Minibinder substitutions against a Saprospiraceae TIM barrel protein

The target is a xylose isomerase-like TIM barrel domain-containing protein from Saprospiraceae.

Target sequence: MYRNQILVRNIKHLTDARYFAAMGVDWMSMELNNDPTSFMRWHTFKDWVEGVKLAAEIDAVDEMLLSKTIIDARPDGVILTQLIDLEGISDAELFFDTQYVNLDKCPNDSFSIIHFDEIEADQILELNPATTFLQHDWTLDVLDKLLGLGYMGGICFTGGDEDATGMRDYELTDKLIERLMG

The site comprises loop residues Lys12 and His13 and two helical stretches, one bearing Leu14, Thr15 and Arg18, the other Met40, Arg41, His43, Thr44, Phe45, Asp47 and Trp48. The binder has 63 residues and three helices.

Starting binder: MKRFSDLSEEEKERLAEIFRKYKPSMDPPTAERLLAEFKGVDELSDEDFVRAYSDLREYMARQ

Backbone model:
């Protein structure tokens, strides 16, 4: 039975990572940057979190630095805000955090992350569900309306910090993921 | 709280041996409790666990 893919971005805490993995999300992402703590967190989560693919959020403006980061981290996917070709560098899946108007510039075998606030309802139906994730601060009402349009693509959440994601966020998140899982 | 570098070599090797042998079947809460015990605290924050495990991981890689 088909269901919407789920991506949770910018996980920072092991507790959140364990929660989302247990809920059966397909992808999680973590920031990788020049702070050594980001790599410590990456390798720790890679060693201890199972059943989910891990994507690296990289603010890469230099292909050589990007290549070194990918070799060290060995991610399942990479999330970029710039259209950079990784062919010959990595087998990782590519996600481009981009705008609807730039979709025709994305490689055919890449994922796109489109922010829900930036598109119109008629544009939603034109998205390729196999390669698109819609990102939003979802509520049940908004999610239900989207699904009622027949949207079959990916759903993207942002992870919060420990204080903001605490008991309140898990309660809503439980309901949202349950709705997506059927 | 103790840093991993403050542990004796005997303590480091015992911890490494436990993780080397049991990690494939160990869940994260168990790893957190074990590392908390070696650091002399009741529990580790996520950040403290990441740092402690990273130090242990590096020690094991040099082995």
């Amino acid at each position: 039975m088909y269901r919407n893919q789920i991506l949770v971005r910018n996980i920072k805490h092991l507790t959140d990572a364990r929660y989302f993995a247990a809920m059966g999300v397909d992808w999680m992402s973590m920031e990788l940057n020049n702070d050594p703590t980001s790599f410590m967190r990456w390798h720790t989560f890679k060693d201890w979190v199972e059943g989910v693919k891990l994507a690296a959020e990289i603010d890469a403006v230099d292909e050589m630095l990007l290549s070194k980061t990918i070799i060290d981290a060995r991610p399942d996917g990479v999330i970029l805000t710039q259209l950079i070709d990784l062919e010959g560098i990595s087998d990782a899946e590519l996600f481009f955090d981009t705008q609807y108007v730039n979709l025709d510039k994305c490689p055919n075998d890449s994922f796109s992350i489109i922010h829900f606030d930036e598109i119109e309802a008629d544009q939603i139906l034109e998205l390729n569900p196999a390669t698109t994730f819609l990102q939003h601060d979802w509520t049940l009402d908004v999610l239900d309306k989207l699904l009622g349009l027949g949207y079959m693509g990916g759903i993207c959440f942002t992870g919060g910090d420990e204080d903001a994601t605490g008991m309140r966020d898990y309660e809503l998140t439980d309901k949202l993921i349950e709705r997506l899982m059927g | 709280m103790k840093r991993f570098s403050d542990l004796s070599e005997e303590e480091k090797e015992r911890l490494a041996e436990i993780f080397r042998k049991y990690k494939p079947s160990m869940d994260p809460p168990t790893a957190e409790r074990l590392l908390a015990e070696f650091k002399g605290v009741d529990e580790l924050s996520d950040e403290d666990f990441v740092r402690a495990y990273s130090d242990l991981r590096e020690y094991m890689a040099r082995q």

All structures and binding outcomes here come from computation, not measurement. Each trial alters the incumbent, the best binder so far, and is compared with it.

Trial 1. Should the binder carry Y53F + S54N, its affinity is predicted to fall sharply. In binder helix 3, Tyr53 lies against target Thr44, Asp47 and Trp48 and hydrogen-bonds to Asp47, while Ser54 touches target Met40. The variant has no reliable modelled placement. Phenylalanine lacks the hydrogen-bonding hydroxyl, a plausible cause, though Asn54 may contribute.

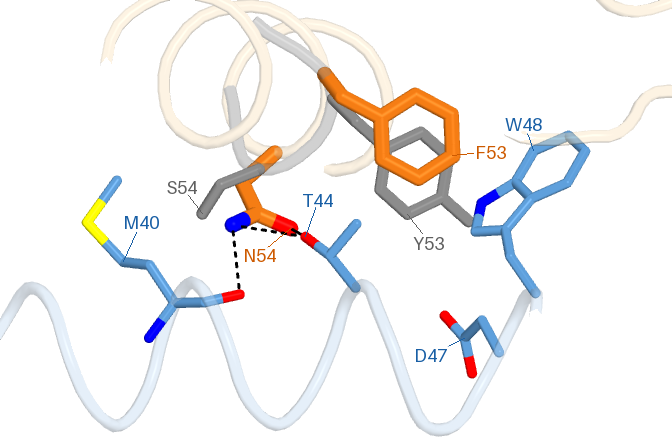
Y53F + S54N near target Met40, Thr44, Asp47 and Trp48, with old side chains gray, new ones orange and target residues blue. These views use one predicted model apiece and draw its polar contacts as dashes; only those that persist from model to model count as bonds in the text.

Trial 2. E32D + Y53W likely makes the binder far looser than the incumbent. Again, no dependable complex emerges. Aspartate may be too short to keep the salt bridge from Glu32, in binder helix 2, to target Arg18, and tryptophan adds bulk at 53. The trial cannot separate these effects.

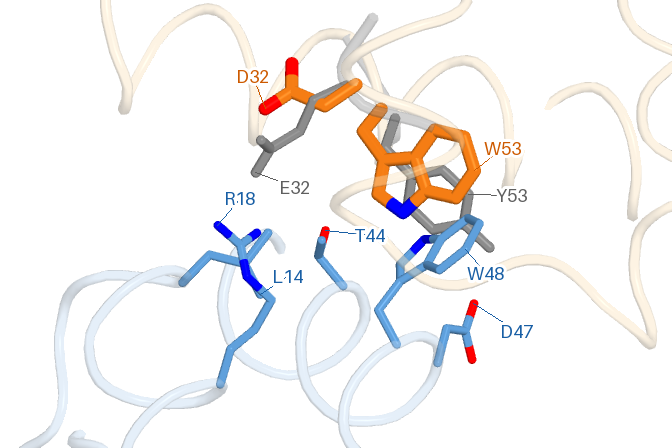
E32D + Y53W, laid onto the earlier design's pose, with target Arg18, Asp47 and Trp48.

Trial 3. Predicted affinity after Y53F + R57L stands far below the incumbent's. Binder Arg57, in helix 3, rests on target His43 and forms a salt bridge with Asp47. The variant cannot be placed with confidence, perhaps because neither new side chain offers that carboxylate a polar partner.

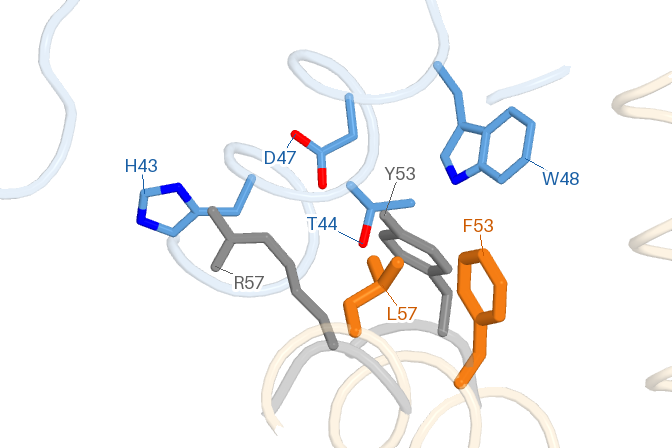
Y53F + R57L, laid onto the earlier design's pose, with target His43, Asp47 and Trp48.

Trial 4. If P28V + V50I is made, predicted binding is better. In binder helix 2, Val28 keeps proline's contacts with target Arg18 and Trp48. In helix 3, the larger Ile50 retains target Met40, Arg41 and Thr44 and also reaches Phe45. Fuller nonpolar packing may explain the gain, which comes although binder Glu32 loses its salt bridge. Both substitutions enter the incumbent.

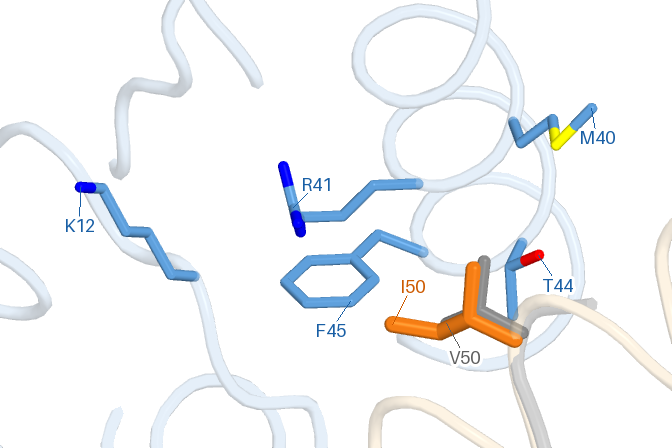
V50I with target Met40, Arg41, Thr44 and Phe45.

Trial 5. Should the binder carry K39M + D46E, its affinity is expected to rise. Position 39, in binder helix 2, makes no lasting target contact before or after. In helix 3, Glu46 gives up aspartate's hydrogen bonds to target Thr15, keeps one to the Leu14 backbone and gains one to His13. Its longer reach may suit this loop, though its effect is not isolated. Binder Ile50 loses touch with target Phae45's ring region, so that contact appears dispensable. Both substitutions are kept.

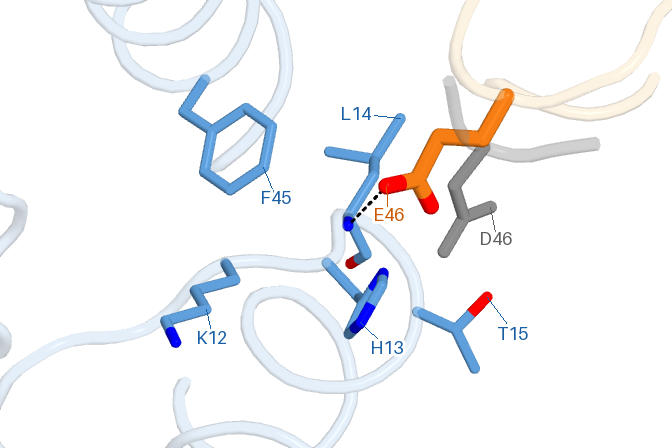
D46E with target His13, Leu14 and Thr15.

Trial 6. M26S + Y53Q likely gives a much looser binder. Met26, in a binder loop, packs against target Trp48, whereas Ser26 makes only a backbone hydrogen bond to target Arg18. Binder Gln53 touches and hydrogen-bonds to Trp48 but leaves target Thr44 and Asp47. Binder Lys23 trades its hydrogen bond to the Asp47 backbone for a salt bridge. The new polar contacts apparently cannot replace the lost packing.

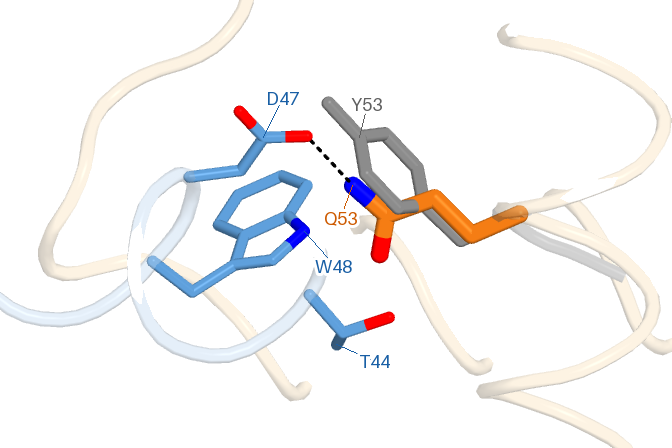
Y53Q with target Thr44, Asp47 and Trp48.

Trial 7. Modelled affinity after E46S + S54H stands well below the incumbent's. Binder Ser46 still bonds to the target Leu14 backbone but seems too short to hold His13. Binder His54 touches target Met40 as serine does, while binder Arg57 loses the hydrogen bond it makes to target His43 in the incumbent. Either substitution could be responsible.

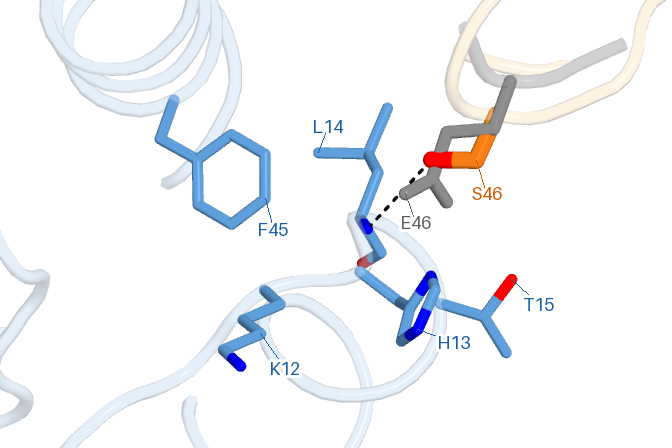
E46S with target His13, Leu14 and Thr15.

Trial 8. If M26T + R51M is made, predicted binding is much poorer. In binder helix 3, Met51 settles against target Met40, which arginine only grazes. Binder Thr26, however, leaves target Trp48, and binder Lys23 loses both Trp48 and its bond to the target Asp47 backbone. The loop seems to shift, and new contacts from binder Pro24 to Trp48 and Ser25 to target Glu50 evidently do not compensate.

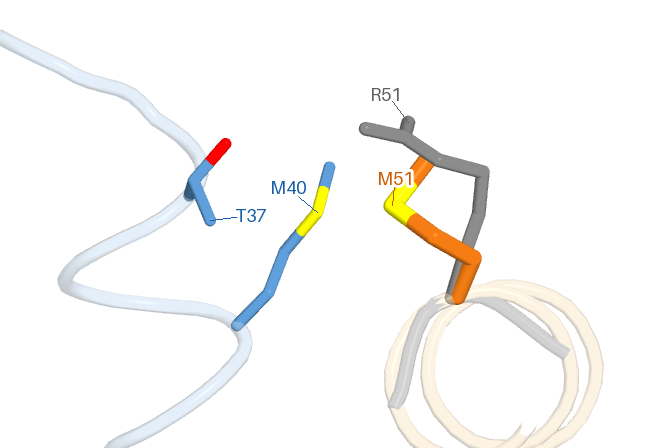
R51M with target Thr37 and Met40.

Trial 9. Should the binder carry S54Y + R57T, its affinity is predicted to fall. Binder Tyr54 spans target Met40 and His43, but the short, neutral Thr57 loses His43 and the salt bridge to target Asp47. Binder Phe49 also parts from target Thr44. The added aromatic surface probably cannot repay these losses.

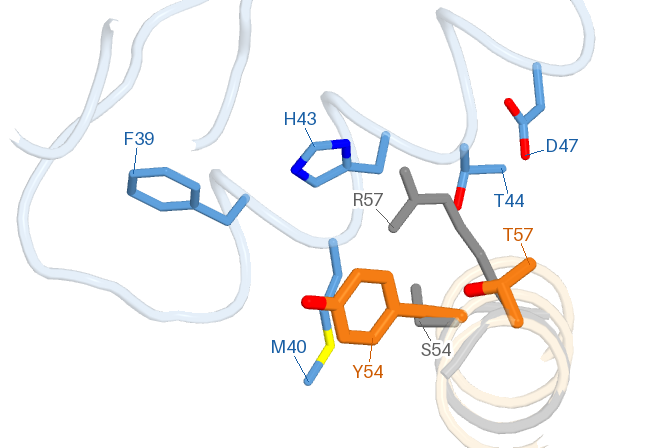
S54Y + R57T with target Met40, His43 and Asp47.

Trial 10. F19M + R57N is expected to make the binder far looser. In binder helix 1, Met19 contacts target Trp48 as phenylalanine does, though without a ring. Binder Asn57 reduces the salt bridge with target Asp47 to a hydrogen bond and leaves His43. Lost charge and lost aromatic packing may both matter, even though binder Arg51 gains contact with target Met40.

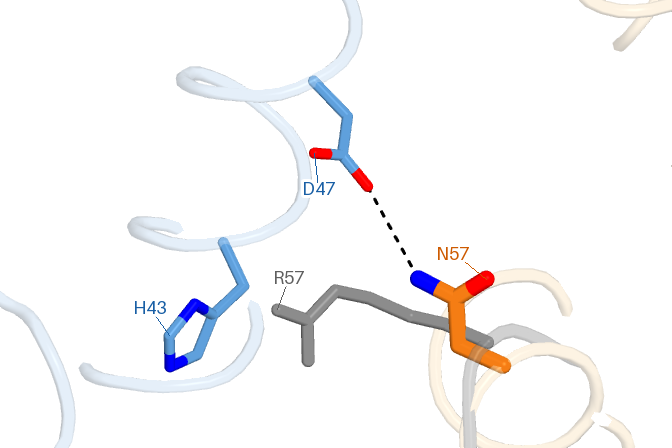
R57N with target His43 and Asp47.

Trial 11. Computed affinity after V28E + S54G stands far below the incumbent's. Binder Glu28 forms a salt bridge with target Arg18, but puts a charge where valine lies against nonpolar target Leu14 and Trp48, which may be costly. Binder Gly54 nearly loses target Met40 and may also destabilize helix 3.

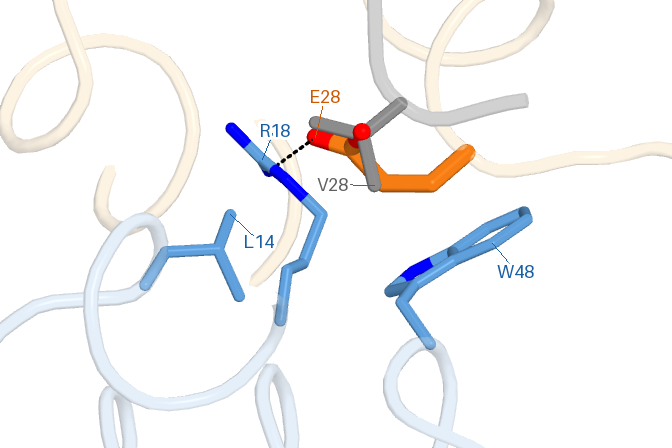
V28E with target Leu14, Arg18 and Trp48.

Trial 12. If K23W + E46Y is made, predicted binding is much poorer. In the incumbent, Lys23 of helix 1 lies along target Asp47 and Trp48 and bonds to the Asp47 backbone, while Glu46 holds target His13 and Leu14. Bulky rings may fit one or both places badly, but without a credible modelled complex the cause stays open.

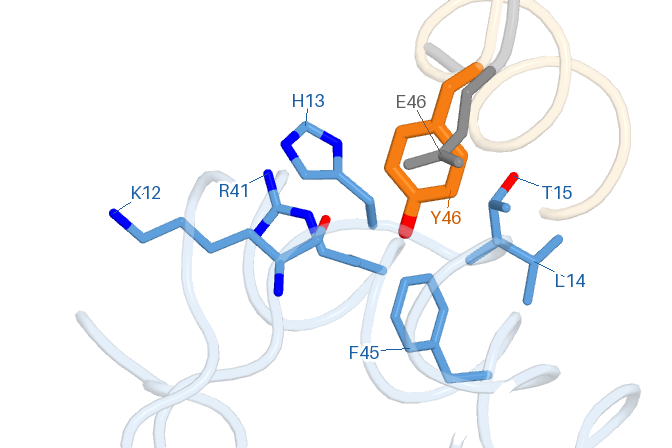
E46Y, laid onto the earlier design's pose, with target His13, Leu14 and Thr15.

Trial 13. Should the binder carry P29E + Y53W, its affinity is predicted to rise. In binder helix 2, Pro29 only brushes target Arg18, whereas Glu29 forms a salt bridge with it and leaves Val28 in place. Binder Trp53 keeps tyrosine's contacts with target Thr44, Asp47 and Trp48, including the Asp47 hydrogen bond, which an indole NH can supply. Both are carried forward, and neither can be credited alone. The result of trial 2 therefore probably reflects E32D or the earlier background.

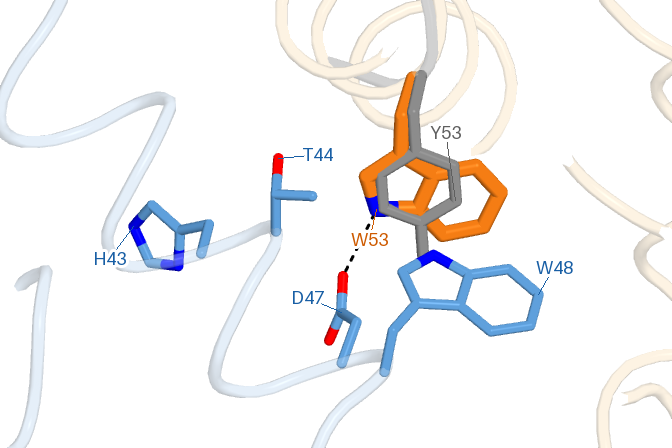
Y53W with target Thr44, Asp47 and Trp48.

Trial 14. E46Q + F49L likely makes the binder looser than the incumbent. Binder Gln46 bonds to the backbone of target Lys12 and Leu14 but loses the His13 hydrogen bond. In helix 3, Phe49 spans target Leu14, Thr44 and Trp48, while Leu49 scarcely reaches Leu14 alone. Binder Met26 also leaves Trp48, so thinner packing is a plausible cause.

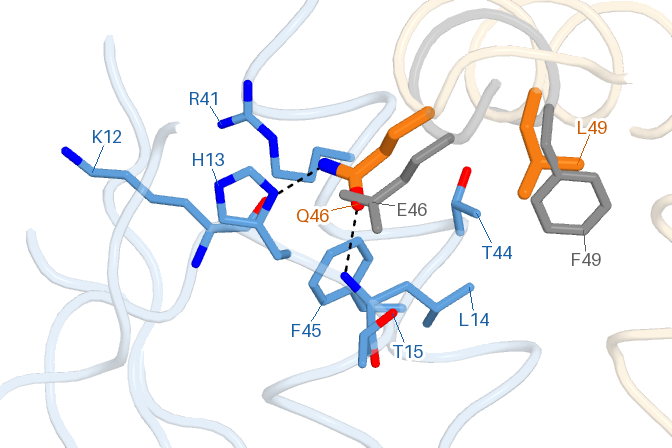
E46Q + F49L with target Lys12, His13, Leu14 and Thr44.

Trial 15. Predicted affinity after M26I + R57K stands below the incumbent's. Binder Ile26 still touches target Trp48, and Lys57 keeps the salt bridge to target Asp47 but loses His43. Binder Lys23 and Ser54 no longer pack against target Asp47 and Met40, respectively. Charge alone may not replace arginine's broad guanidinium group, though Ile26 could share the cost.

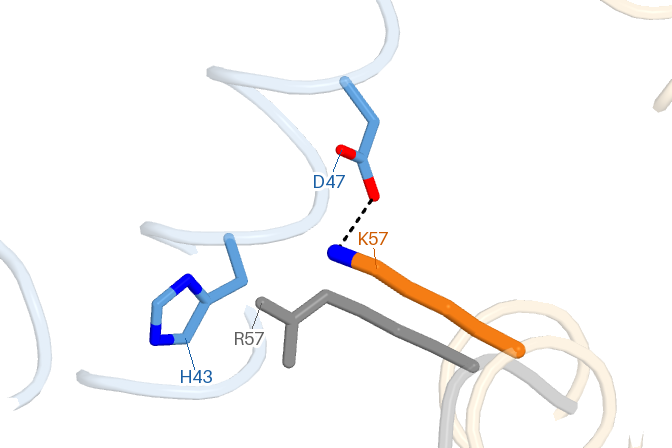
R57K with target His43 and Asp47.

Trial 16. If V28E + E46T is made, binding is expected to be much poorer. Binder Glu28 again pairs with target Arg18 beside Leu14 and Trp48. Binder Thr46 touches target His13 and Phe45 and keeps the Leu14 backbone bond, but the hydrogen bonds to target His13 and, from binder Arg57, to target His43 vanish. An extra salt bridge from binder Glu47 to target Arg41 apparently cannot offset these changes.

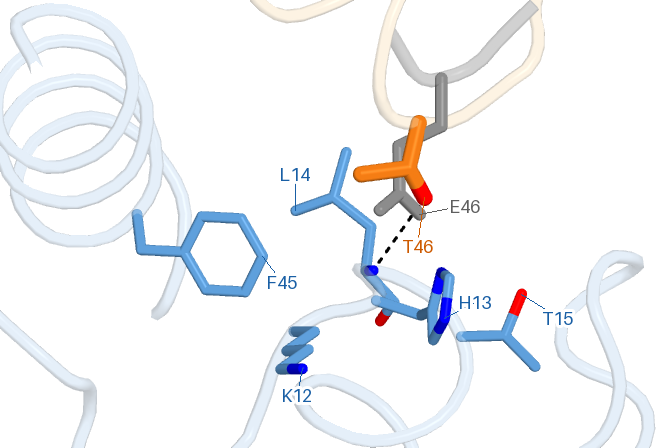
E46T with target His13, Leu14 and Phe45.

Trial 17. Should the binder carry V28E + A31L, its affinity is predicted to drop steeply. Binder Glu28 once more bridges to target Arg18. In helix 2, Leu31 contacts target Trp48 as alanine does, but binder Lys23 loses target Asp47 and Trp48, suggesting crowding. Every Glu28 variant fares much worse, though always alongside a second substitution.

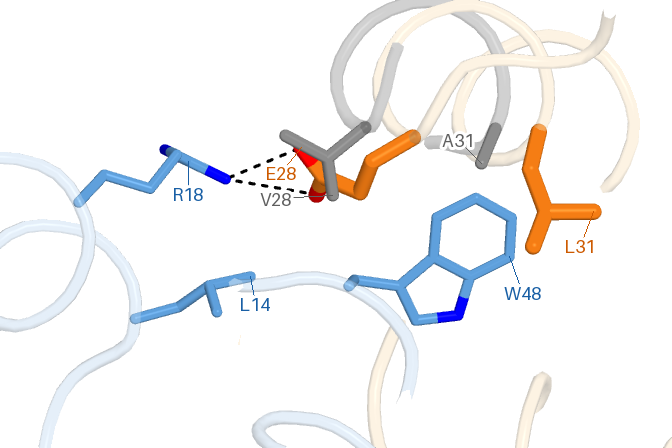
V28E + A31L with target Leu14, Arg18 and Trp48.

The best design is that of trial 13, carrying P28V + P29E + K39M + D46E + V50I + Y53W. Its interface is modelled with confidence, and it is predicted to bind far better than the starting binder.

Final binder: MKRFSDLSEEEKERLAEIFRKYKPSMDVETAERLLAEFMGVDELSEEDFIRAWSDLREYMARQ

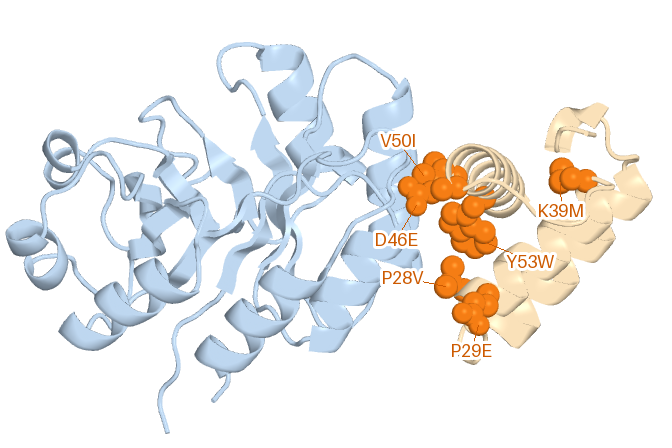
The final complex, with the target pale blue, the binder pale orange and side chains that differ from the start as orange spheres.

Since every trial pairs two substitutions, preferences at single positions are inferences. The predictions favor enclosing target Trp48 with binder Phe19, the aliphatic stretch of Lys23, Met26, Val28, a small Ala31, Phe49 and Trp53. At 53 they favor an aromatic side chain that can also donate a hydrogen bond to target Asp47, and at 57 an arginine engaging both Asp47 and His43. Binder Glu46 suits target His13 and the Leu14 backbone, Ile50 covers target Met40, Arg41 and Thr44, and a small Ser54 suffices beside Met40. Target Arg18 appears best met by an acid at 29, with 28 left nonpolar. The predictions disfavor polar residues at 26, extra bulk at 23 or 31, shorter side chains at 46, 49 or 57, and salt bridges gained at the expense of packing around Trp48.